A phenylalanine in a loop near the N terminus is the most distinctive residue of this site, with a tryptophan two positions along and a helical lysine close by. The target is a helix-turn-helix transcriptional regulator from an uncultured Acetatifactor species, possibly just one domain of it, and the binder is a nanobody.

Target sequence: MLRRQIMNNPQFTWTVAKMAEQLHVSPGHLQLLYKQQFGLSCMDDVIACRIRKAKDLLLYTDHGISEIAEQYGYLYIEHFCRQFRKNTGMTPSQFRNTNSP

Starting nanobody: DVQLVESGGGLVQAGGSLGLSCAASGTTIRRAEMGWYRQAPGKQREMVATSNPRGFTMYADSAKGRFTISRDNAKNTVYLQMNSLKPEDTAVYYCNYLLQLRGGETLSYWGQGTQVTVSS

The predicted pose of the binder on its target:
Amino acid sequence: MLRRQIMNNPQFTWTVAKMAEQLHVSPGHLQLLYKQQFGLSCMDDVIACRIRKAKDLLLYTDHGISEIAEQYGYLYIEHFCRQFRKNTGMTPSQFRNTNSP
Amino acid sequence: DVQLVESGGGLVQAGGSLGLSCAASGTTIRRAEMGWYRQAPGKQREMVATSNPRGFTMYADSAKGRFTISRDNAKNTVYLQMNSLKPEDTAVYYCNYLLQLRGGETLSYWGQGTQVTVSS
């Protein structure tokens, strides 16, 4: 199943084109089917998965922010920080400082 | 201009091995996710193996344990070593280049493909 492959391999670039090819559908058809089945876009689901896993690393390791971003498929740290803030309301550093045990 | 040139395809007997190469020009592969895809007659193109810039690899279930993707950034080339080949592996094999841009877009390029034929 594509969703399981994405969740097991978050360090890879997942584009709509790539996912549509794996499901043998057009990109437009993929977006429709994914939204109908899961209630969010396929790209939003990938982002949510990455952010959820990144939170664990932020809370339970001392890995650097750039190291975490690379592990979850972000070539540019500013993209990671932007998406993290959009999904959590704060930067990765703020999250770690506020929520770490 | 970016070009990807696959080579190493050919005819091989079942159980044999074949090594594919994809040489890139007009760009560096160092920051790109490089992949091998294949398309058999009457079927849609499918992912075989990918390699991200940090050295992680991902394989289709049909390729695990038999195929190995590798890259040589100095030679700007990505490879696919295929062992224990089966007739079902017969396809045109394509090299893919996928790059994240700072602005949030991605660039994707494809080679023209190399034919692999596995006879029983």

Numbering is sequential along each chain, with no antibody scheme, and every replacement is in the nanobody. The structures and binding effects below may look believable, but all are computed and none is measured.

The starting sequence is the first working design. It has no reliable pose on the target, so its residues have no contacts to report. Trial 1 makes G103L+T106G in CDR3, and the two designs rank about level. L103 packs against the target's M43 and I47, while G106 grazes T15. Leucine suits such hydrophobic partners, but the contact brings no net gain and neither replacement is kept.

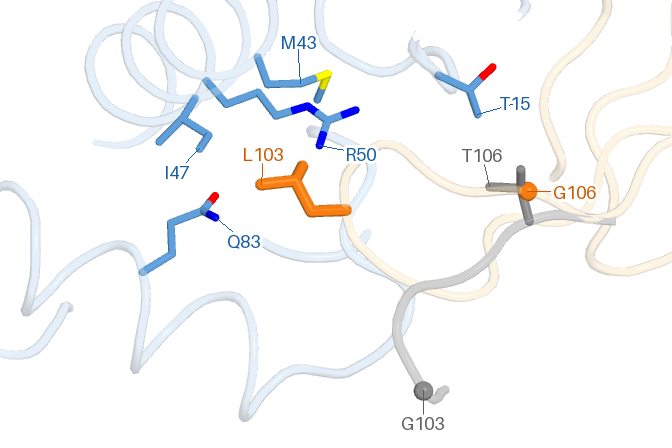
G103L+T106G near the target's T15, M43 and I47, with the old binder laid onto the new pose, old side chains gray, new ones orange and target residues blue. The close-ups each come from a single predicted structure, whose polar contacts are dashed; a bond that most other predictions lack is treated as absent in the text.

Trial 2 puts larger rings into CDR2 and CDR3 with T50H+G104Y, again at positions without known partners. The variant is inferior by the score. It has no dependable pose either, so contacts cannot explain the drop.

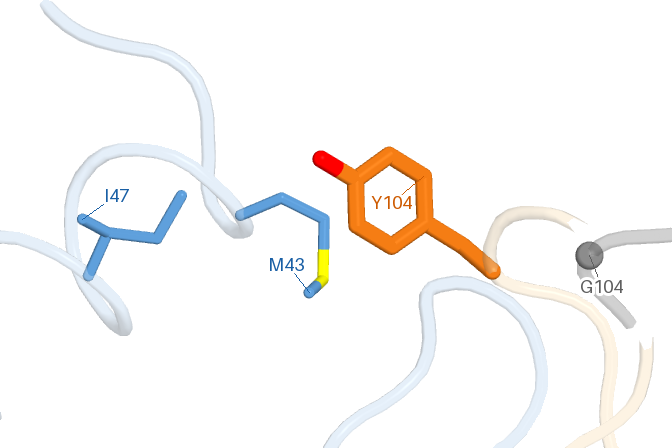
G104Y with the target's M43 and I47, the old binder laid onto the new pose.

In trial 3, F56I+Q100N swaps a CDR2 aromatic for a branched hydrophobe and shortens a CDR3 amide. This ranks lower than the start, and the binder's placement stays uncertain.

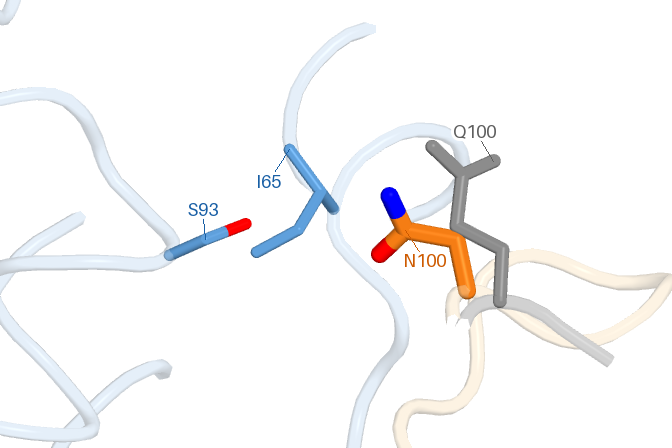
Q100N with the target's I65 and S93, the old binder laid onto the new pose.

Trial 4 combines N52S+T57I+L98D, changing two polar CDR2 residues and making a CDR3 leucine acidic. The ranking hardly moves. No clear interface emerges, and the starting sequence stays.

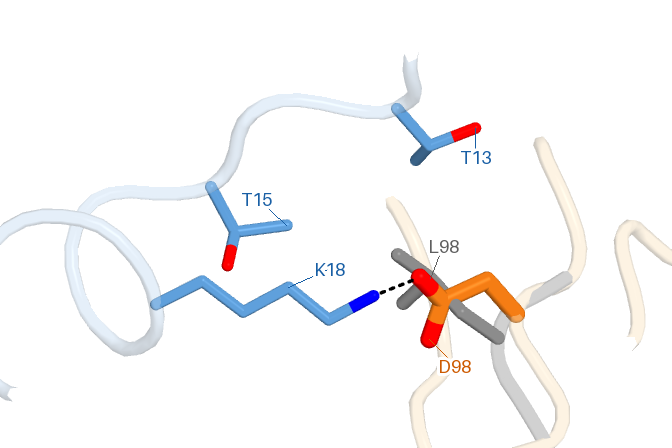
L98D beside the target's T13, T15 and K18.

All three CDRs change in trial 5, R31K+T57S+L98P. By the score, the result is inferior. Proline could restrict the CDR3 backbone, though without a trustworthy pose that is only a guess.

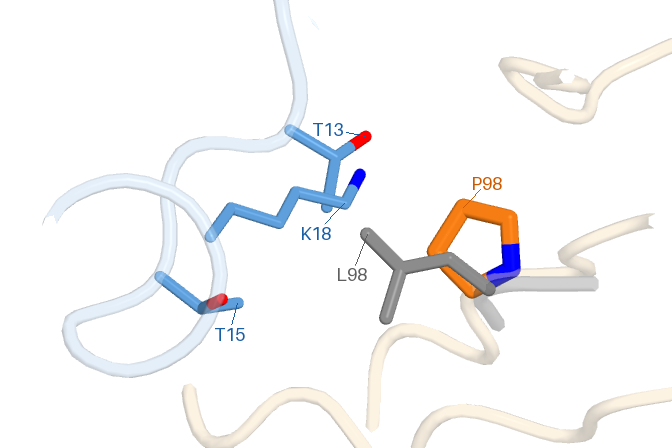
L98P beside the target's T13, T15 and K18.

Trial 6, R54Q+L98G+T106I, takes a positive charge out of CDR2, removes one CDR3 side chain and makes another hydrophobic. It ranks lower, with no settled contacts to show why.

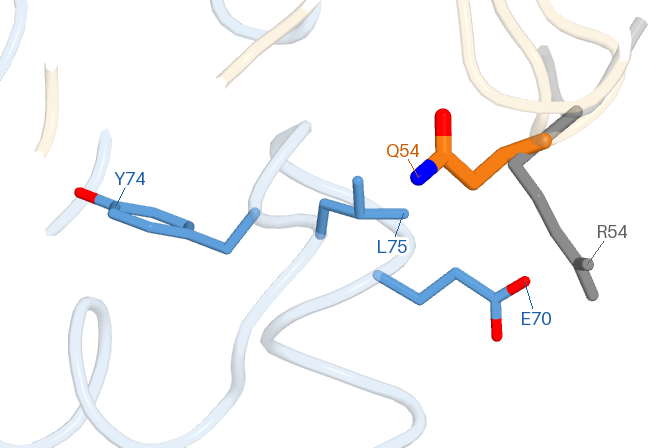
R54Q near the target's E70, Y74 and L75.

Trial 7 changes that CDR2 arginine alone, with R54L. The starting design is superior by the score. The variant's pose is unresolved, but this loss belongs to a single replacement and suggests that the arginine's charge or polarity is useful.

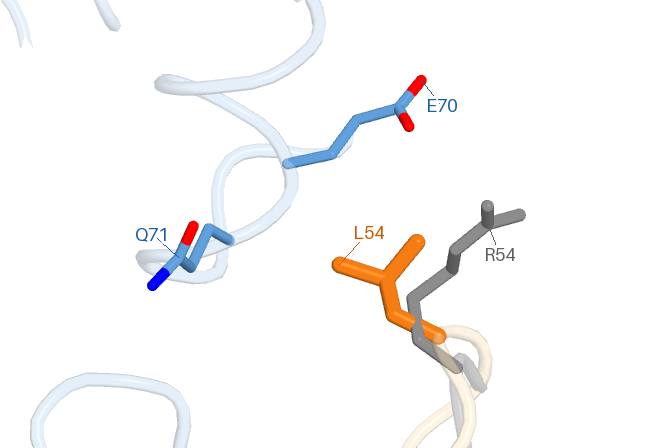
R54L near the target's E70 and Q71.

Trial 8 brings small hydroxyl side chains to all three CDRs through E33T+M58S+L98T. The variant ranks below the start. It too lacks a reliable pose, and the loss cannot be pinned on any one position.

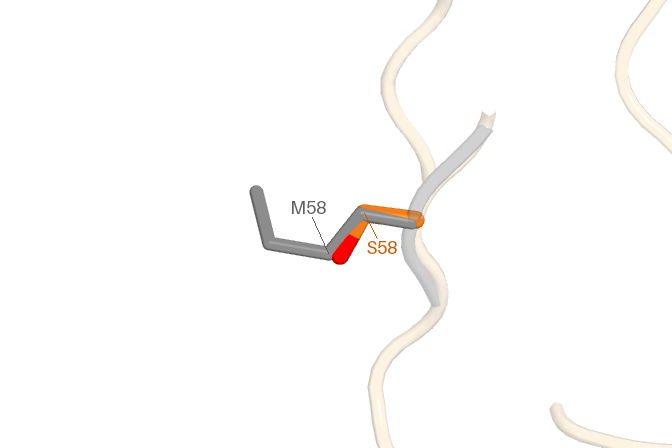
M58S, the old binder laid onto the new pose, with no target residue close enough to draw.

Trial 9 is F56N, replacing the CDR2 phenylalanine, which has no assigned partner, with a small amide. It ranks higher and becomes the working design. There is now a credible pose, with N56 packed against the target's loop residues Q11 and F12. A compact polar residue probably fits this partly polar spot better than a bulky hydrophobe. That agrees with the isoleucine in trial 3, although it came with another change.

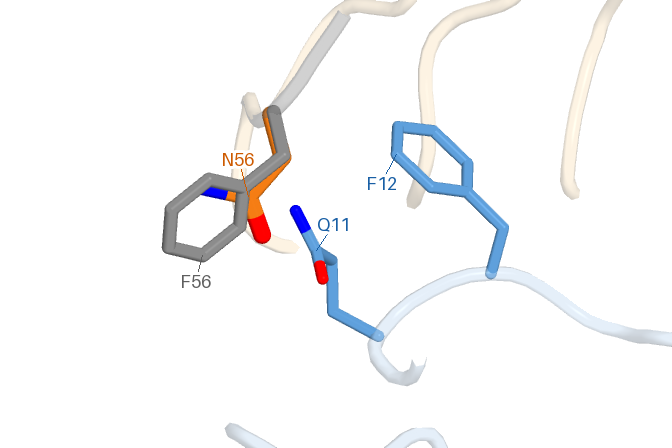
F56N beside the target's Q11 and F12.

Trial 10 makes N52I+T57L in CDR2. In the working design, N52 hydrogen-bonds to the backbone of the target's Q11 and packs on F12, which T57 only brushes. The pair is inferior by the score, and the pose becomes uncertain again. Isoleucine's side chain cannot hydrogen-bond, a likely cause, though the leucine may contribute.

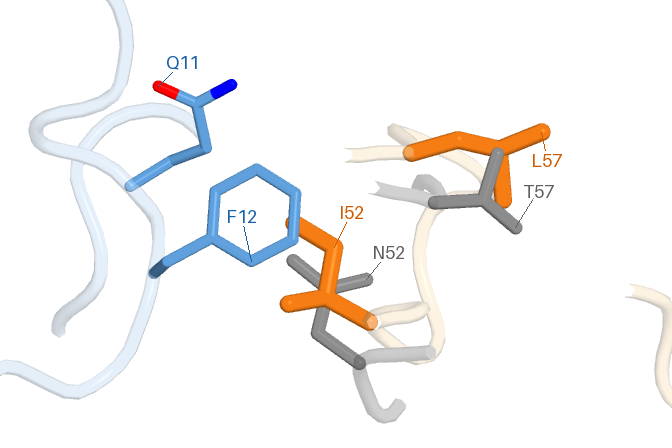
N52I+T57L beside the target's Q11 and F12.

Trial 11 is E33Q+T50W. In CDR1, E33 packs on the target's F12 and T13, hydrogen-bonds to the T13 backbone and forms a salt bridge with K18. In CDR2, T50 just reaches F12. This variant ranks far higher, and both replacements are carried forward.

Q33 keeps the packing and the hydrogen bond but gives up the salt bridge, while W50 lies against the target's F12, W14 and K18. That lysine also gains hydrogen bonds from the binder's Y37 and N96, plus packing from Y37. The binder's Q100 loses its hydrogen bonds to T13 and to the backbone of G73 and L75. The broad indole plausibly covers aromatic surface and lysine methylenes that threonine cannot, but neither replacement is tested alone.

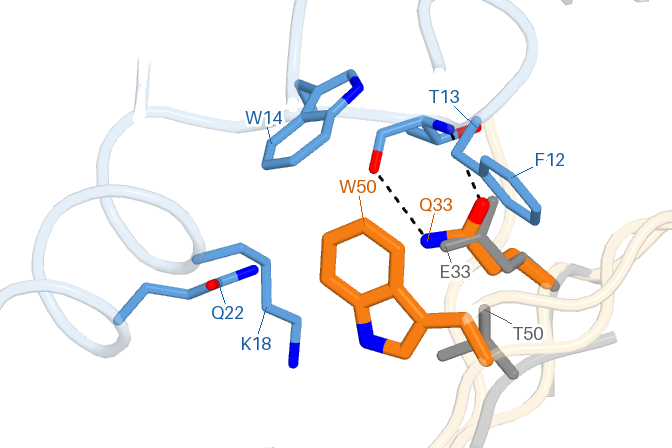
E33Q+T50W with the target's F12, T13, W14, K18 and Q22.

Trial 12 applies W50T+N56D+Q100G. W50 sits on the target's F12, W14 and K18, N56 rests against Q11 and F12, and Q100 uses its own backbone to hydrogen-bond to Y76. The variant is far inferior by the score and has no reliable pose. Losing the indole is an obvious suspect, but the new charge at 56 and a more flexible CDR3 could also matter.

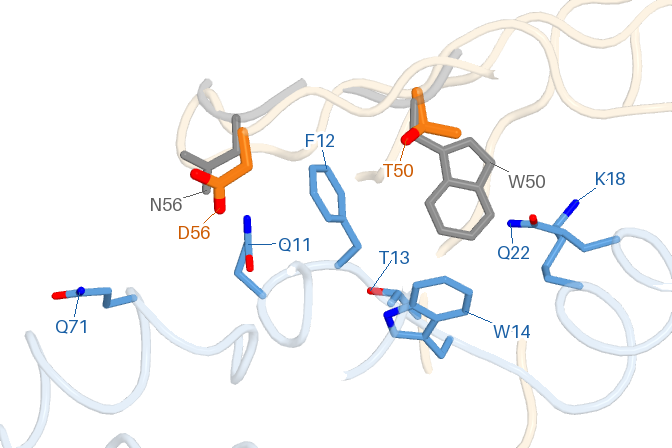
W50T+N56D, the variant laid onto the earlier design's pose, with target residues including Q11, F12, W14 and K18.

Trial 13, G104I+S108Y, enlarges two small CDR3 residues. G104 lightly touches the target's H79, and S108 is at the edge of contact with K18. The ranking falls a long way, and the pose is no longer dependable. Such faint contacts explain little, but the larger side chains may crowd the interface, or the loop may need glycine's flexibility.

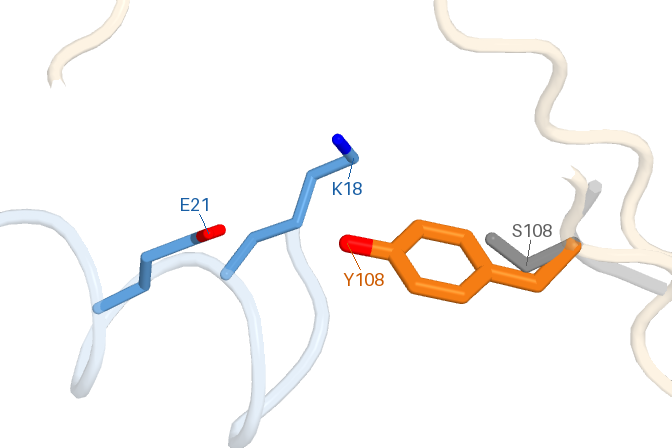
S108Y near the target's K18 and E21.

Trial 14 makes T57V+Q100A+S108D. Beforehand, T57 skims the target's F12, the Q100 backbone bonds to Y76, and S108 hardly reaches K18. The combination is superior by the score and becomes the working design.

V57 still only skims F12, and A100 keeps the backbone hydrogen bond, which needs no glutamine side chain. D108 forms a salt bridge with the target's K18, while the binder's Y37 loses contact with that lysine. The new charge pair is the most plausible source of the gain, though the three replacements are not separated.

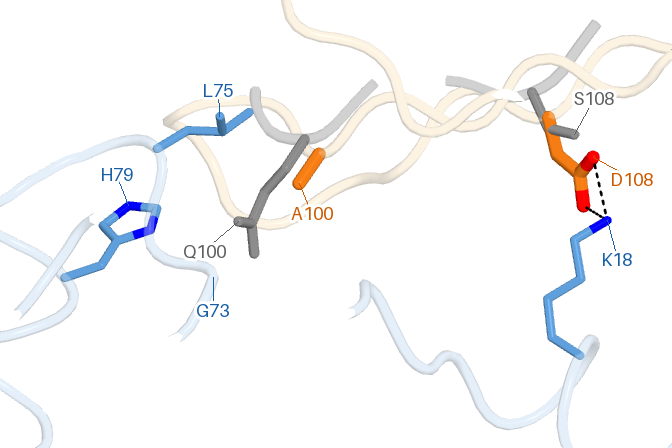
Q100A+S108D with the target's K18, G73, L75 and H79.

In trial 15, N96L+E105G+L107T changes three CDR3 residues. N96 hydrogen-bonds to the target's K18, whereas E105 and L107 have no lasting target contact. The score is essentially unchanged, and the working design stays. L96 packs on K18 in place of the hydrogen bond, and G105 and T107 find no steady partner. The binder's W50 and L98 stop packing on K18, and A100 loses its bond to Y76. The contacts don't explain why these losses cost so little.

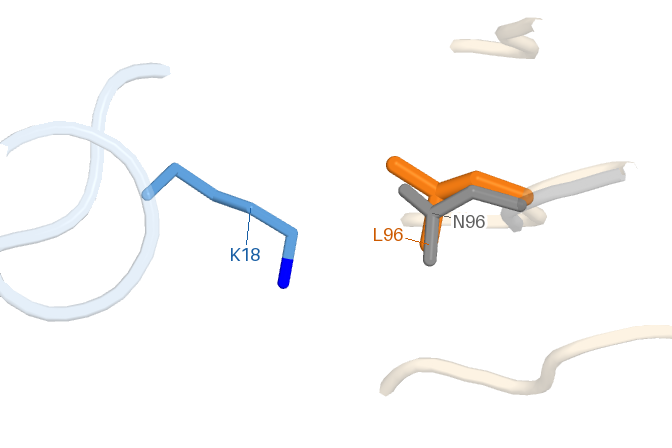
N96L beside the target's K18.

Trial 16 is R31L+N96L+E105G. R31 in CDR1 hydrogen-bonds to the backbone of the target's L75, N96 bonds to K18, and E105 has no steady partner. The variant ranks far lower, with no reliable pose. Since the other two replacements are tolerated in trial 15, suspicion falls on R31L, whose side chain cannot donate a hydrogen bond. It is not strictly isolated, because L107T is absent here.

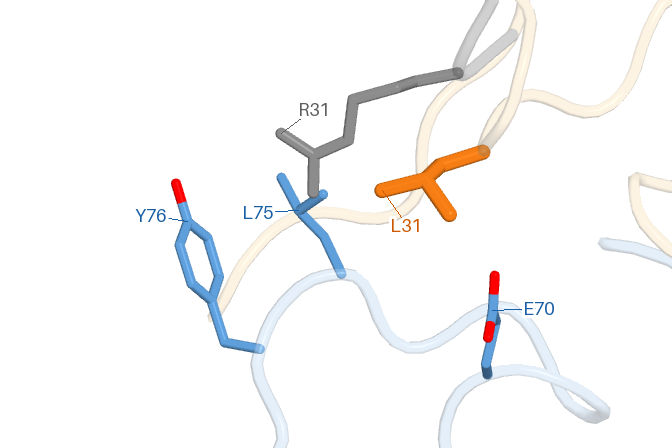
R31L near the target's E70, L75 and Y76.

The best design overall is the one from trial 14, carrying E33Q+T50W+F56N+T57V+Q100A+S108D. It ranks far above the start, and its interface is predicted with confidence.

Final nanobody: DVQLVESGGGLVQAGGSLGLSCAASGTTIRRAQMGWYRQAPGKQREMVAWSNPRGNVMYADSAKGRFTISRDNAKNTVYLQMNSLKPEDTAVYYCNYLLALRGGETLDYWGQGTQVTVSS

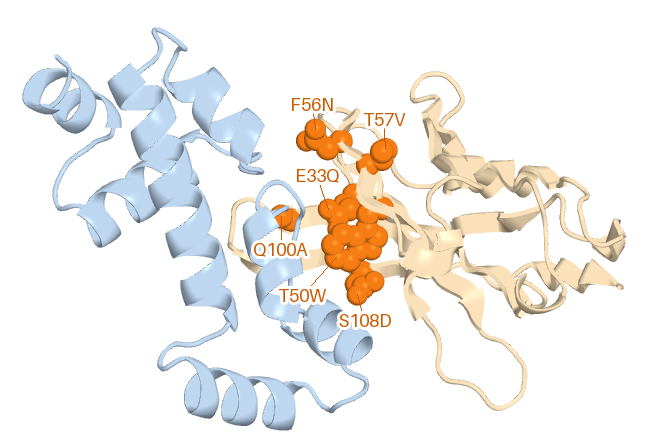
The whole final complex, with the target pale blue, the binder pale orange and the side chains that differ from the start as orange spheres.

The predictions favor a binder that surrounds the target's F12 loop. That means a large aromatic at binder position 50 against F12, W14 and K18, a small neutral amide at 56, and amides at 33 and 52 that hydrogen-bond to the backbone of T13 and Q11. The binder's M58 adds packing against Q5, N9, F12 and W14. For the target's K18, the favored arrangement is an acid at 108 and a leucine at 98 that also covers T13 and T15. Position 96 can offer either a hydrogen bond or packing.

On the other part of the site, the favored design keeps its arginines. Binder R31 bonds to the backbone of the target's L75, R54 pairs with E70 and packs on Q71, and R102 pairs with E78 and packs on Y76. The binder backbone bonds to Y76 at 100 and to Y76 and H79 at 102, and alanine is enough at 100. In the framework, Y37 and R45 meet the target's E21, and Q44 meets H24. These framework residues and R102 are never varied, so their importance is untested.

The predictions argue against leucine at binder position 54 and phenylalanine at 56. More tentatively, since the evidence comes from combined replacements, they disfavor hydrophobes at 31 and 52, shrinking W50, and adding bulk at 104 and 108.